# A nanobody against a DUF4065 protein, residue by residue

A tryptophan in a loop of the target, a DUF4065 domain-containing protein from Alphaproteobacteria, marked the site studied here. Its broad ring lay among other aromatic residues, near a helical stretch carrying both positive and negative charges. Everything said here about structures and binding comes from computer predictions, with nothing measured.

Target sequence: MVAAITPSTLADFLLVESRERGEVLTNLKLQKLLYYAQAWRLALANEPLVEEDFQAWVHGPVLPSQYHRFKDFQWRPLSVDLTRPDFAGTGIDAHLVEIVDVFGSETAVALELMTHREKPWLDARGDLPLDALSDAVIPKRSMAEYYRGL

Starting nanobody sequence: QVQLQESGGGLVQAGGSLRLSCAASGRLSAFNFIGWFRQAPGKEREFVATVSVESGNIVYADFVKGRFTLSRDNAKNMVYLQMNSLKPEDTAVYYCGANIFSGSDDWDYDYDYWGQGTQVTVSS

The predicted pose of the binder on its target:
Amino acid sequence: MVAAITPSTLADFLLVESRERGEVLTNLKLQKLLYYAQAWRLALANEPLVEEDFQAWVHGPVLPSQYHRFKDFQWRPLSVDLTRPDFAGTGIDAHLVEIVDVFGSETAVALELMTHREKPWLDARGDLPLDALSDAVIPKRSMAEYYRGL
Amino acid sequence: QVQLQESGGGLVQAGGSLRLSCAASGRLSAFNFIGWFRQAPGKEREFVATVSVESGNIVYADFVKGRFTLSRDNAKNMVYLQMNSLKPEDTAVYYCGANIFSGSDDWDYDYDYWGQGTQVTVSS
């Protein structure tokens, strides 16, 4: 069992990895990559990357601590100087590289739309209109179950 | 209800400096973000620099490259833009703009309050 990491180190890795590939992520795209990193870790390894829960916001799942960390950039690219975290011996580095490989080629809007048609976000929203504000929690079990069955 | 008033624009030679001021009619603490945008003839209004009122963090557009500095004086409800090393490309009408927190954090970054603008002209 590998211990959970902090939301900030997860975000830092994704930001640095993407930048080394030529992309400065926006907050919106960062949130989608954070979500898929967590969701697929839960599905494939039955363990979370982070303990903090994602919430079912209007533009797809959000990790609130990292949203608020970067909200001052609004819709702008996150032009920040960061050191790449090292998760040596855990397999997390390889997992995150694959998440960026698979999902990093999609636009933030495309990723948002993907989450809007998937059960974890939909079930957390319930009967709310698509544009209604919500901070409902997306349960880790919902994420694990849905992506494991894909 | 909220009013923003820019001042400090003018004509300056390339390499020169100007300091823009924005006076707000209400307390700055009522805003979520406040800052500077510019619009050159035939172009769309573009982001220059904003400050988060709550955190004090400032974000600059990439073209600024350290030449401009945003600052504020909460006691006087003032926001400033110190512009150094001005280039002819910086010629534009500069606007003070504000986003007012609506009670939701869900990606609401619409700027609804604007000053009248102040002209900055940089001659070569």

Numbering runs sequentially along each chain and follows no antibody scheme. Every mutation was in the binder, and each mutant was made from, and compared with, the best design so far.

In the starting model, the binder's CDR3 loop set W107 against that tryptophan, target W75, and against target N27, L28, Q31, W57, H59, V62 and Y67. In CDR2, S52, S55 and N57 hydrogen-bonded to target D72, while E54 formed a salt bridge with target K71. F33 in CDR1 rested against target D72 and Q74.

## The surfaces around target W75 and K71

The first mutant, V59P+D105S+Y109R, had a strongly negative predicted effect. V59 in CDR2 had covered target D72 and F73. In CDR3, Y109 had lain against target Q74 and W75 and hydrogen-bonded to Y67, while D105 had no steady partner. The mutant could not be placed reliably. Proline's backbone constraint or the exchange of a ring for a charge may have been responsible.

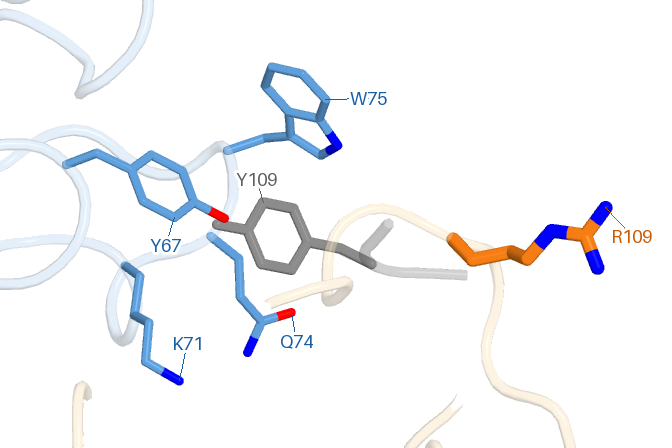
Y109R laid onto the earlier pose near target Y67, K71, Q74 and W75, with the old side chain gray, the new one orange and target residues blue. In every panel, a dashed line is a polar contact in that particular model; the text follows the consensus of the predictions, so the two can differ.

For N32D, in CDR1, the predicted effect was also strongly negative. The asparagine had only grazed target K71, and the mutant had no dependable binding position. An aspartate near a lysine might seem attractive, and the contacts did not explain the loss.

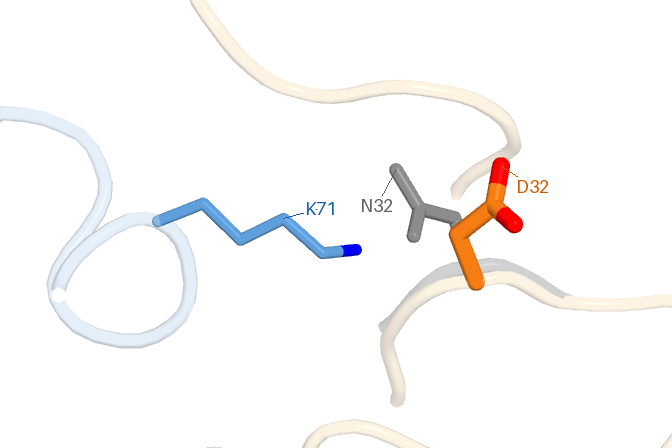
N32D laid onto the earlier pose beside target K71.

Y109F had a positive predicted effect and became the best design so far. Removing the hydroxyl ended the hydrogen bond to target Y67, but the ring stayed against Q74 and W75. The ring was probably the useful part, since a partly buried hydroxyl does not always repay the cost of leaving water.

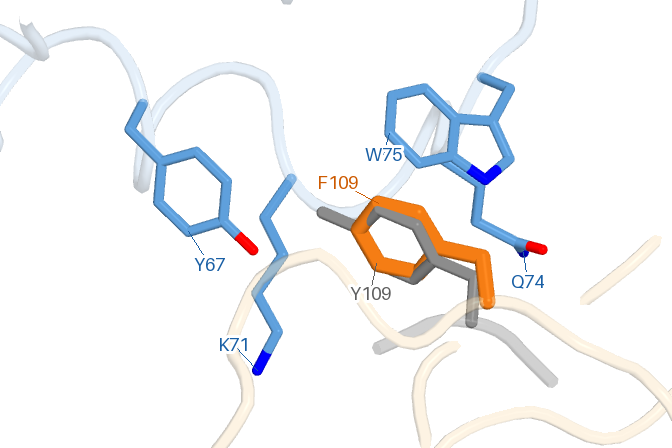
Y109F with target Y67, K71, Q74 and W75.

## CDR2 at target D72, and the CDR3 rings

With S55Y+N57V+S104H, the predicted effect was strongly negative. S55 and N57 had both hydrogen-bonded to target D72, whereas S104 in CDR3 had merely brushed target L133. No trustworthy complex emerged. Replacing both small polar partners of the aspartate may have undermined this arrangement.

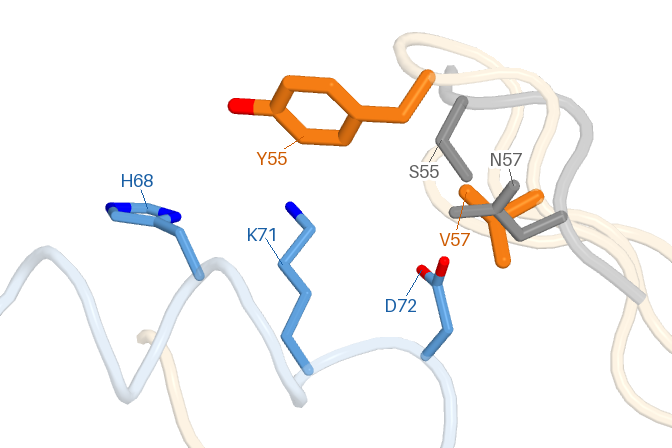
S55Y and N57V near target H68, K71 and D72.

N57H+V59F+W107V likewise gave a strongly negative predicted effect. It altered a hydrogen-bond partner of target D72, enlarged the residue beside F73 and removed the ring that reached from L28 to W75. The mutant's position was uncertain. Valine is too small to fill tryptophan's space, making W107V a plausible but unproven cause.

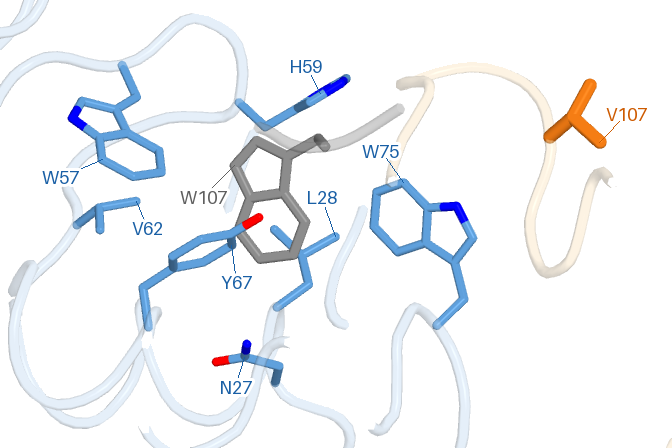
W107V laid onto the earlier pose among target N27, L28, W57, H59, V62, Y67 and W75.

On its own, S55Y had a negative predicted effect. The serine's bond to target D72 gave way to a tyrosine that reached the backbone of S65 and leaned on R69. The binder shifted, bringing F101 and D105 against target H68, but its S52 lost the bond to D72 and its T50 lost one to target R76. The new contacts apparently did not compensate.

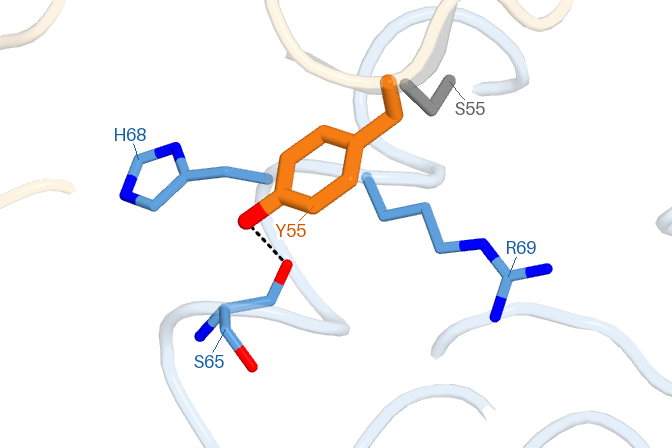
S55Y near target S65, H68 and R69, with the old binder laid onto the new pose.

The predicted effect of F109W was strongly negative. Tryptophan met target Q74 and W75 just as phenylalanine had, but the binder moved and its D105 left target L133. The larger ring may have fitted only by displacing its surroundings.

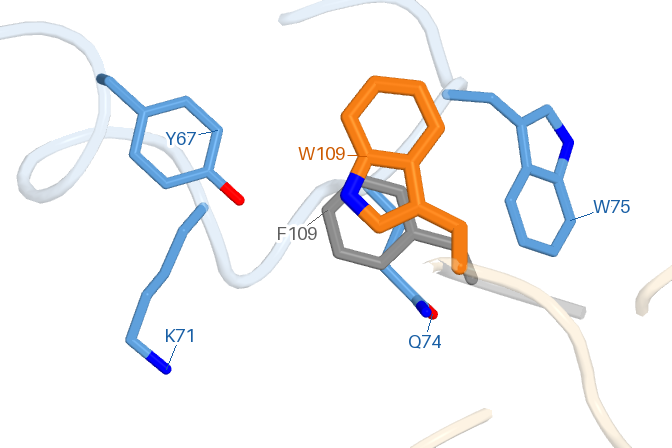
F109W with target Y67, K71, Q74 and W75.

Next came T50I+S55D+S104G, with a strongly negative predicted effect. In CDR2, isoleucine could not reproduce T50's hydrogen bond to target R76, and aspartate put a negative charge where S55 had bonded to the acidic D72. Glycine may also have loosened CDR3. Without a reliable model of the complex, these remained possibilities.

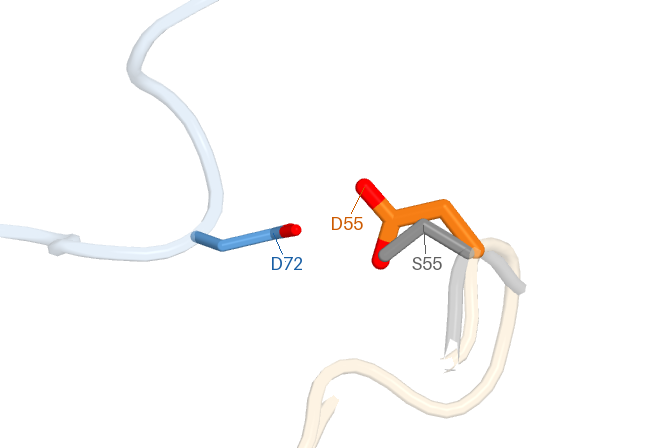
S55D laid onto the earlier pose beside target D72.

S55T+D106T+F109W was strongly negative in its predicted effect too. S55 had bonded to target D72, and D106 in CDR3 had touched target W57 and Y67, bonding to the latter through its own backbone. The mutant found no convincing placement. F109W had already been unfavorable alone, so the threonines could not be judged.

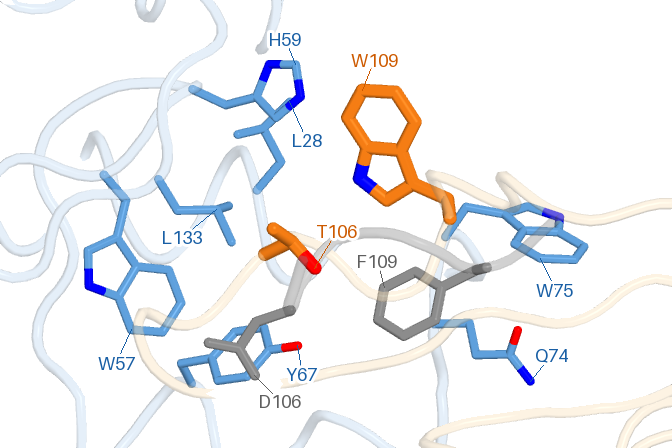
F109W and D106T among target L28, W57, H59, Y67, Q74, W75 and L133.

## The charged pair, target K71 and D72

For F33S+S55Y+N99D, the predicted effect was positive, and this became the best design so far, with F109 retained. F33 had covered target K71, D72 and Q74, whereas the small serine hydrogen-bonded to D72. Y55 traded the serine's bond to D72 for one to target Q66 and lay along R69. In CDR3, the previously unengaged position 99 now formed a salt bridge with K71.

The binder shifted, losing its F47 and T50 contacts with target R76 and its S52 bond to D72. In exchange, T50 bonded to D72 and N32 to the backbone of target H68. Since S55Y alone had been unfavorable, the gain seemed to depend on one or both accompanying mutations, perhaps because they gave the charged pair suitable partners in the new position.

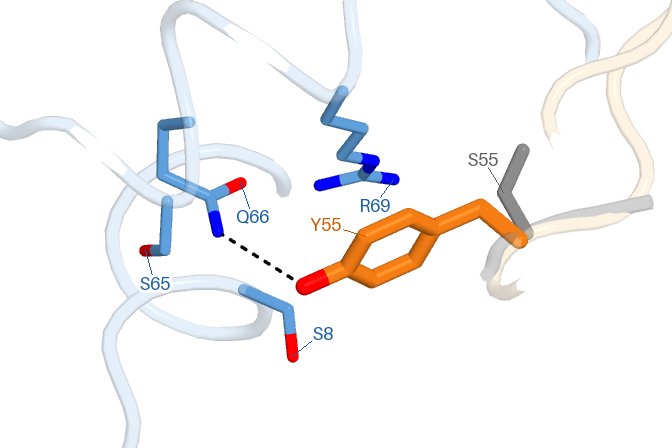
S55Y near target S8, S65, Q66 and R69, with the old binder laid onto the new pose.

S33E had a strongly negative predicted effect. Glutamate gained a salt bridge with target K71, but it replaced serine's hydrogen bond to D72 with a like charge close to that aspartate. Binder N32 and Y55 also lost their bonds to target H68 and Q66. Repulsion and added length probably outweighed the salt bridge.

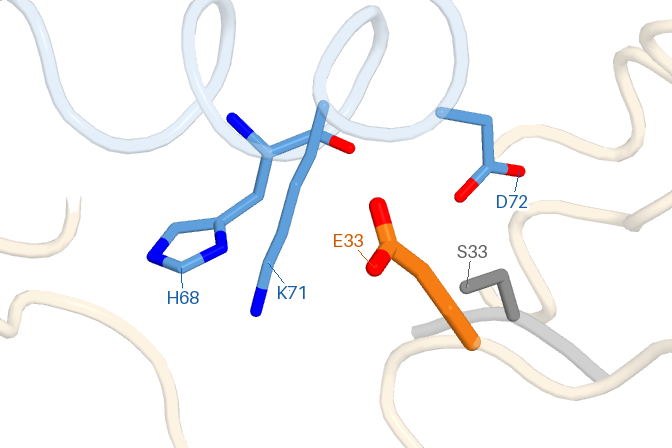
S33E with target H68, K71 and D72.

## CDR3 along target W57, Y67 and L133

The predicted effect of D105H+D106E+W107F was negative. H105 reached target L133, and E106 extended its contacts from target W57 to H59 and Y67. F107 kept H59, W75 and a bond from its backbone to Y67, but no longer reached target N27, L28, Q31, W57 or V62. The smaller ring likely left the pocket underfilled, though its effect was not isolated.

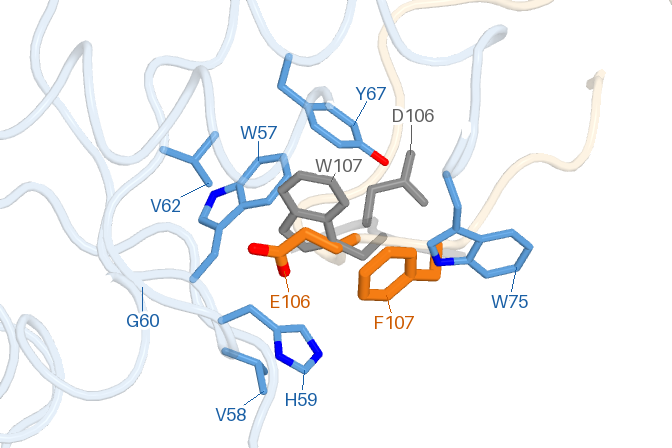
W107F and D106E among target W57, V58, H59, V62, Y67 and W75.

V59W+S104A+F109P produced a strongly negative predicted effect. V59 had sat against target F73, F109 had spanned Y67, K71, Q74 and W75, and S104 had no steady contact. The complex could not be modelled with confidence. Crowding at position 59 and a proline replacing the ring at 109 were both plausible causes.

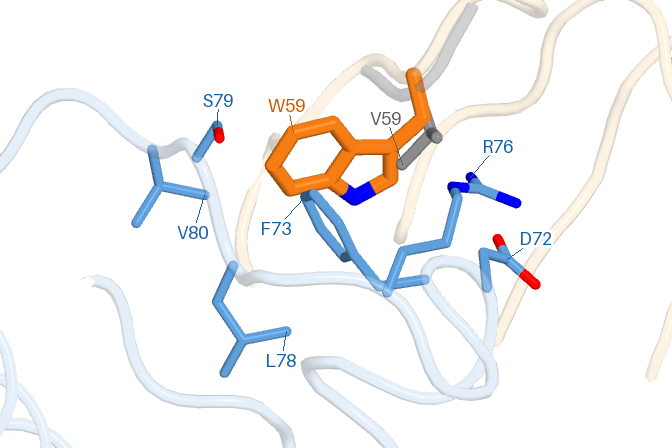
V59W laid onto the earlier pose near target D72, F73, R76 and V80.

With F101G+D106R+D108S, all in CDR3, the predicted effect was negative. Glycine gave up most of F101's contact with target H68. R106 kept target W57 and added Y67 and H68, while position 108 stayed marginal, and binder Y111 left target D72. Arginine's longer reach may not have offset the lost ring and the reversed charge.

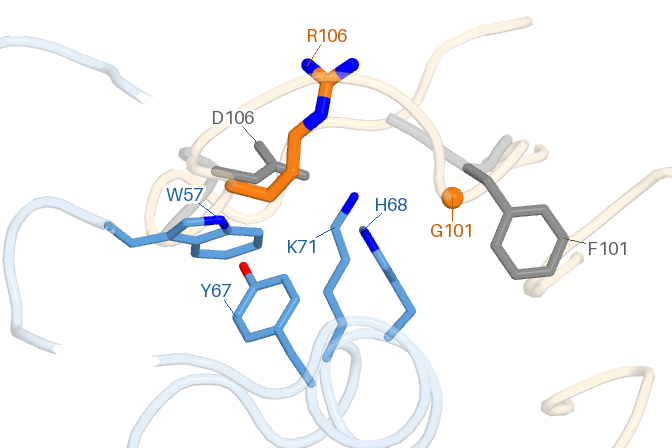
D106R and F101G near target W57, Y67, H68 and K71.

Y55D+D105Y+D110M had a strongly negative predicted effect. Y55 had bonded to target Q66 and covered R69, while the CDR3 aspartates had only skimmed target W57 and K71. No reliable placement was found. A short aspartate would struggle to match tyrosine's reach, and removing acids near K71 may have added to the loss.

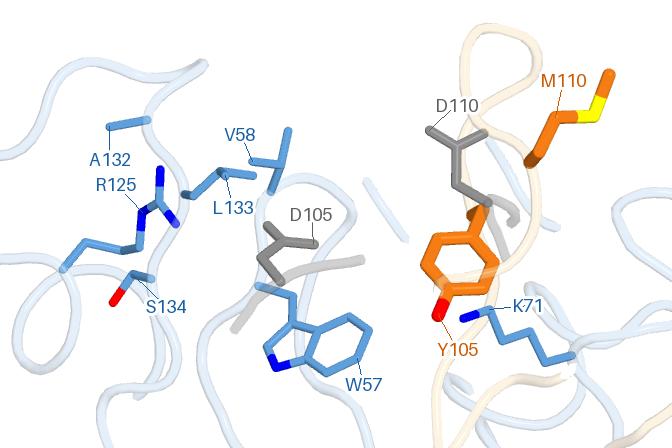
D105Y and D110M laid onto the earlier pose near target W57, K71 and L133.

For S104H, the predicted effect was neutral, and it was not carried forward. Serine had lacked a steady partner, and histidine only brushed target L133 and D135, although binder N57 gained a bond to the backbone of target R69. Position 104 appeared peripheral.

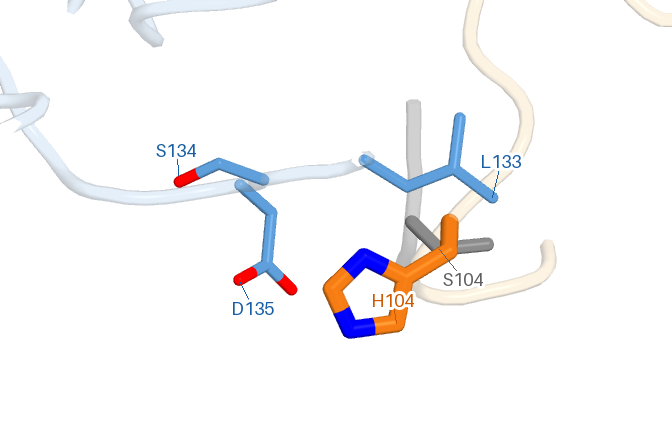
S104H beside target L133, S134 and D135.

F109W, now in the shifted design, had a negative predicted effect. Tryptophan kept target K71, Q74 and W75 and hydrogen-bonded to Y67. However, binder W107 lost its contact with target Q31 and its backbone bond to Y67, even as D106 gained such a bond. Extra bulk at 109 seemed to disturb the neighboring ring.

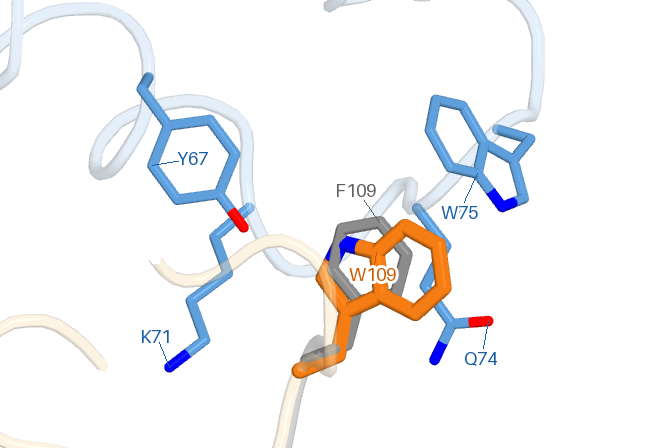
F109W among target Y67, K71, Q74 and W75.

## CDR1 and CDR2 beside target H68

N32D+V53W+N57V had a positive predicted effect and was kept. N32 had bonded to the backbone of target H68, whereas D32 bonded to H68 and added a salt bridge with K71. In CDR2, position 53 still had no steady contact and position 57 only light ones, while Y55 moved its bond from target Q66 to the backbone of S65.

The salt bridge was the most visible gain, but no mutant isolated it in this design. N32D had been strongly unfavorable in the starting design, so its value probably depended on the shifted position or the accompanying mutations.

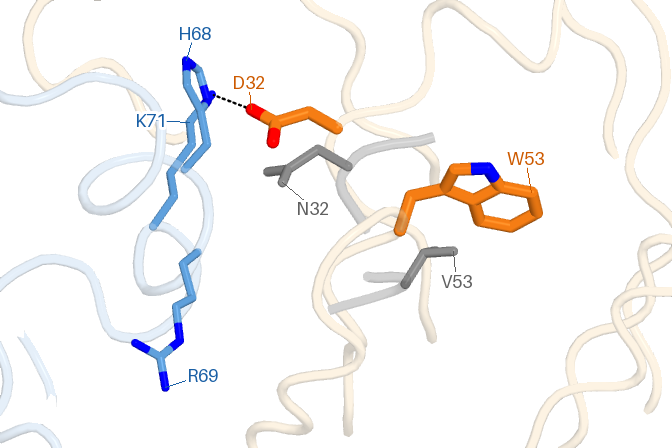
N32D and V53W near target H68, R69 and K71.

## The whole interface

That mutant was the best overall, carrying N32D+F33S+V53W+S55Y+N57V+N99D+Y109F. Its interface was confidently modelled, and its predicted binding was far better than that of the start.

Final nanobody sequence: QVQLQESGGGLVQAGGSLRLSCAASGRLSAFDSIGWFRQAPGKEREFVATVSWEYGVIVYADFVKGRFTLSRDNAKNMVYLQMNSLKPEDTAVYYCGADIFSGSDDWDFDYDYWGQGTQVTVSS

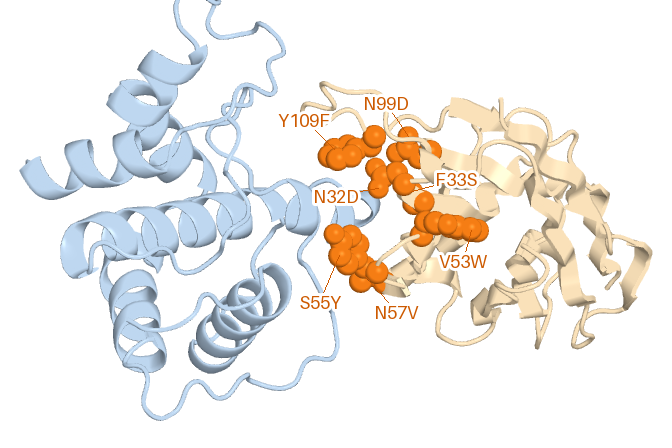
The final complex, with the target pale blue, the binder pale orange and side chains that differ from the start as orange spheres.

The predictions favored large, well-fitted rings in CDR3: binder W107 in the pocket lined by target L28, H59, V62, Y67 and W75, and F109 against Q74 and W75. Tyrosine and tryptophan both fared worse at 109. Binder F101 against target H68, Y55 along S65 and R69, and a compact V59 beside F73 extended the interface.

The charged pair called for different partners. In the final model, target K71 was met by binder D32, D99 and D105, while target D72 took hydrogen bonds from the neutral S33, T50 and Y111. The predictions argued against an acid close to D72 and extra bulk at 109 and, less directly, against shrinking W107. They favored D32 and Y55 only in combination with other mutations.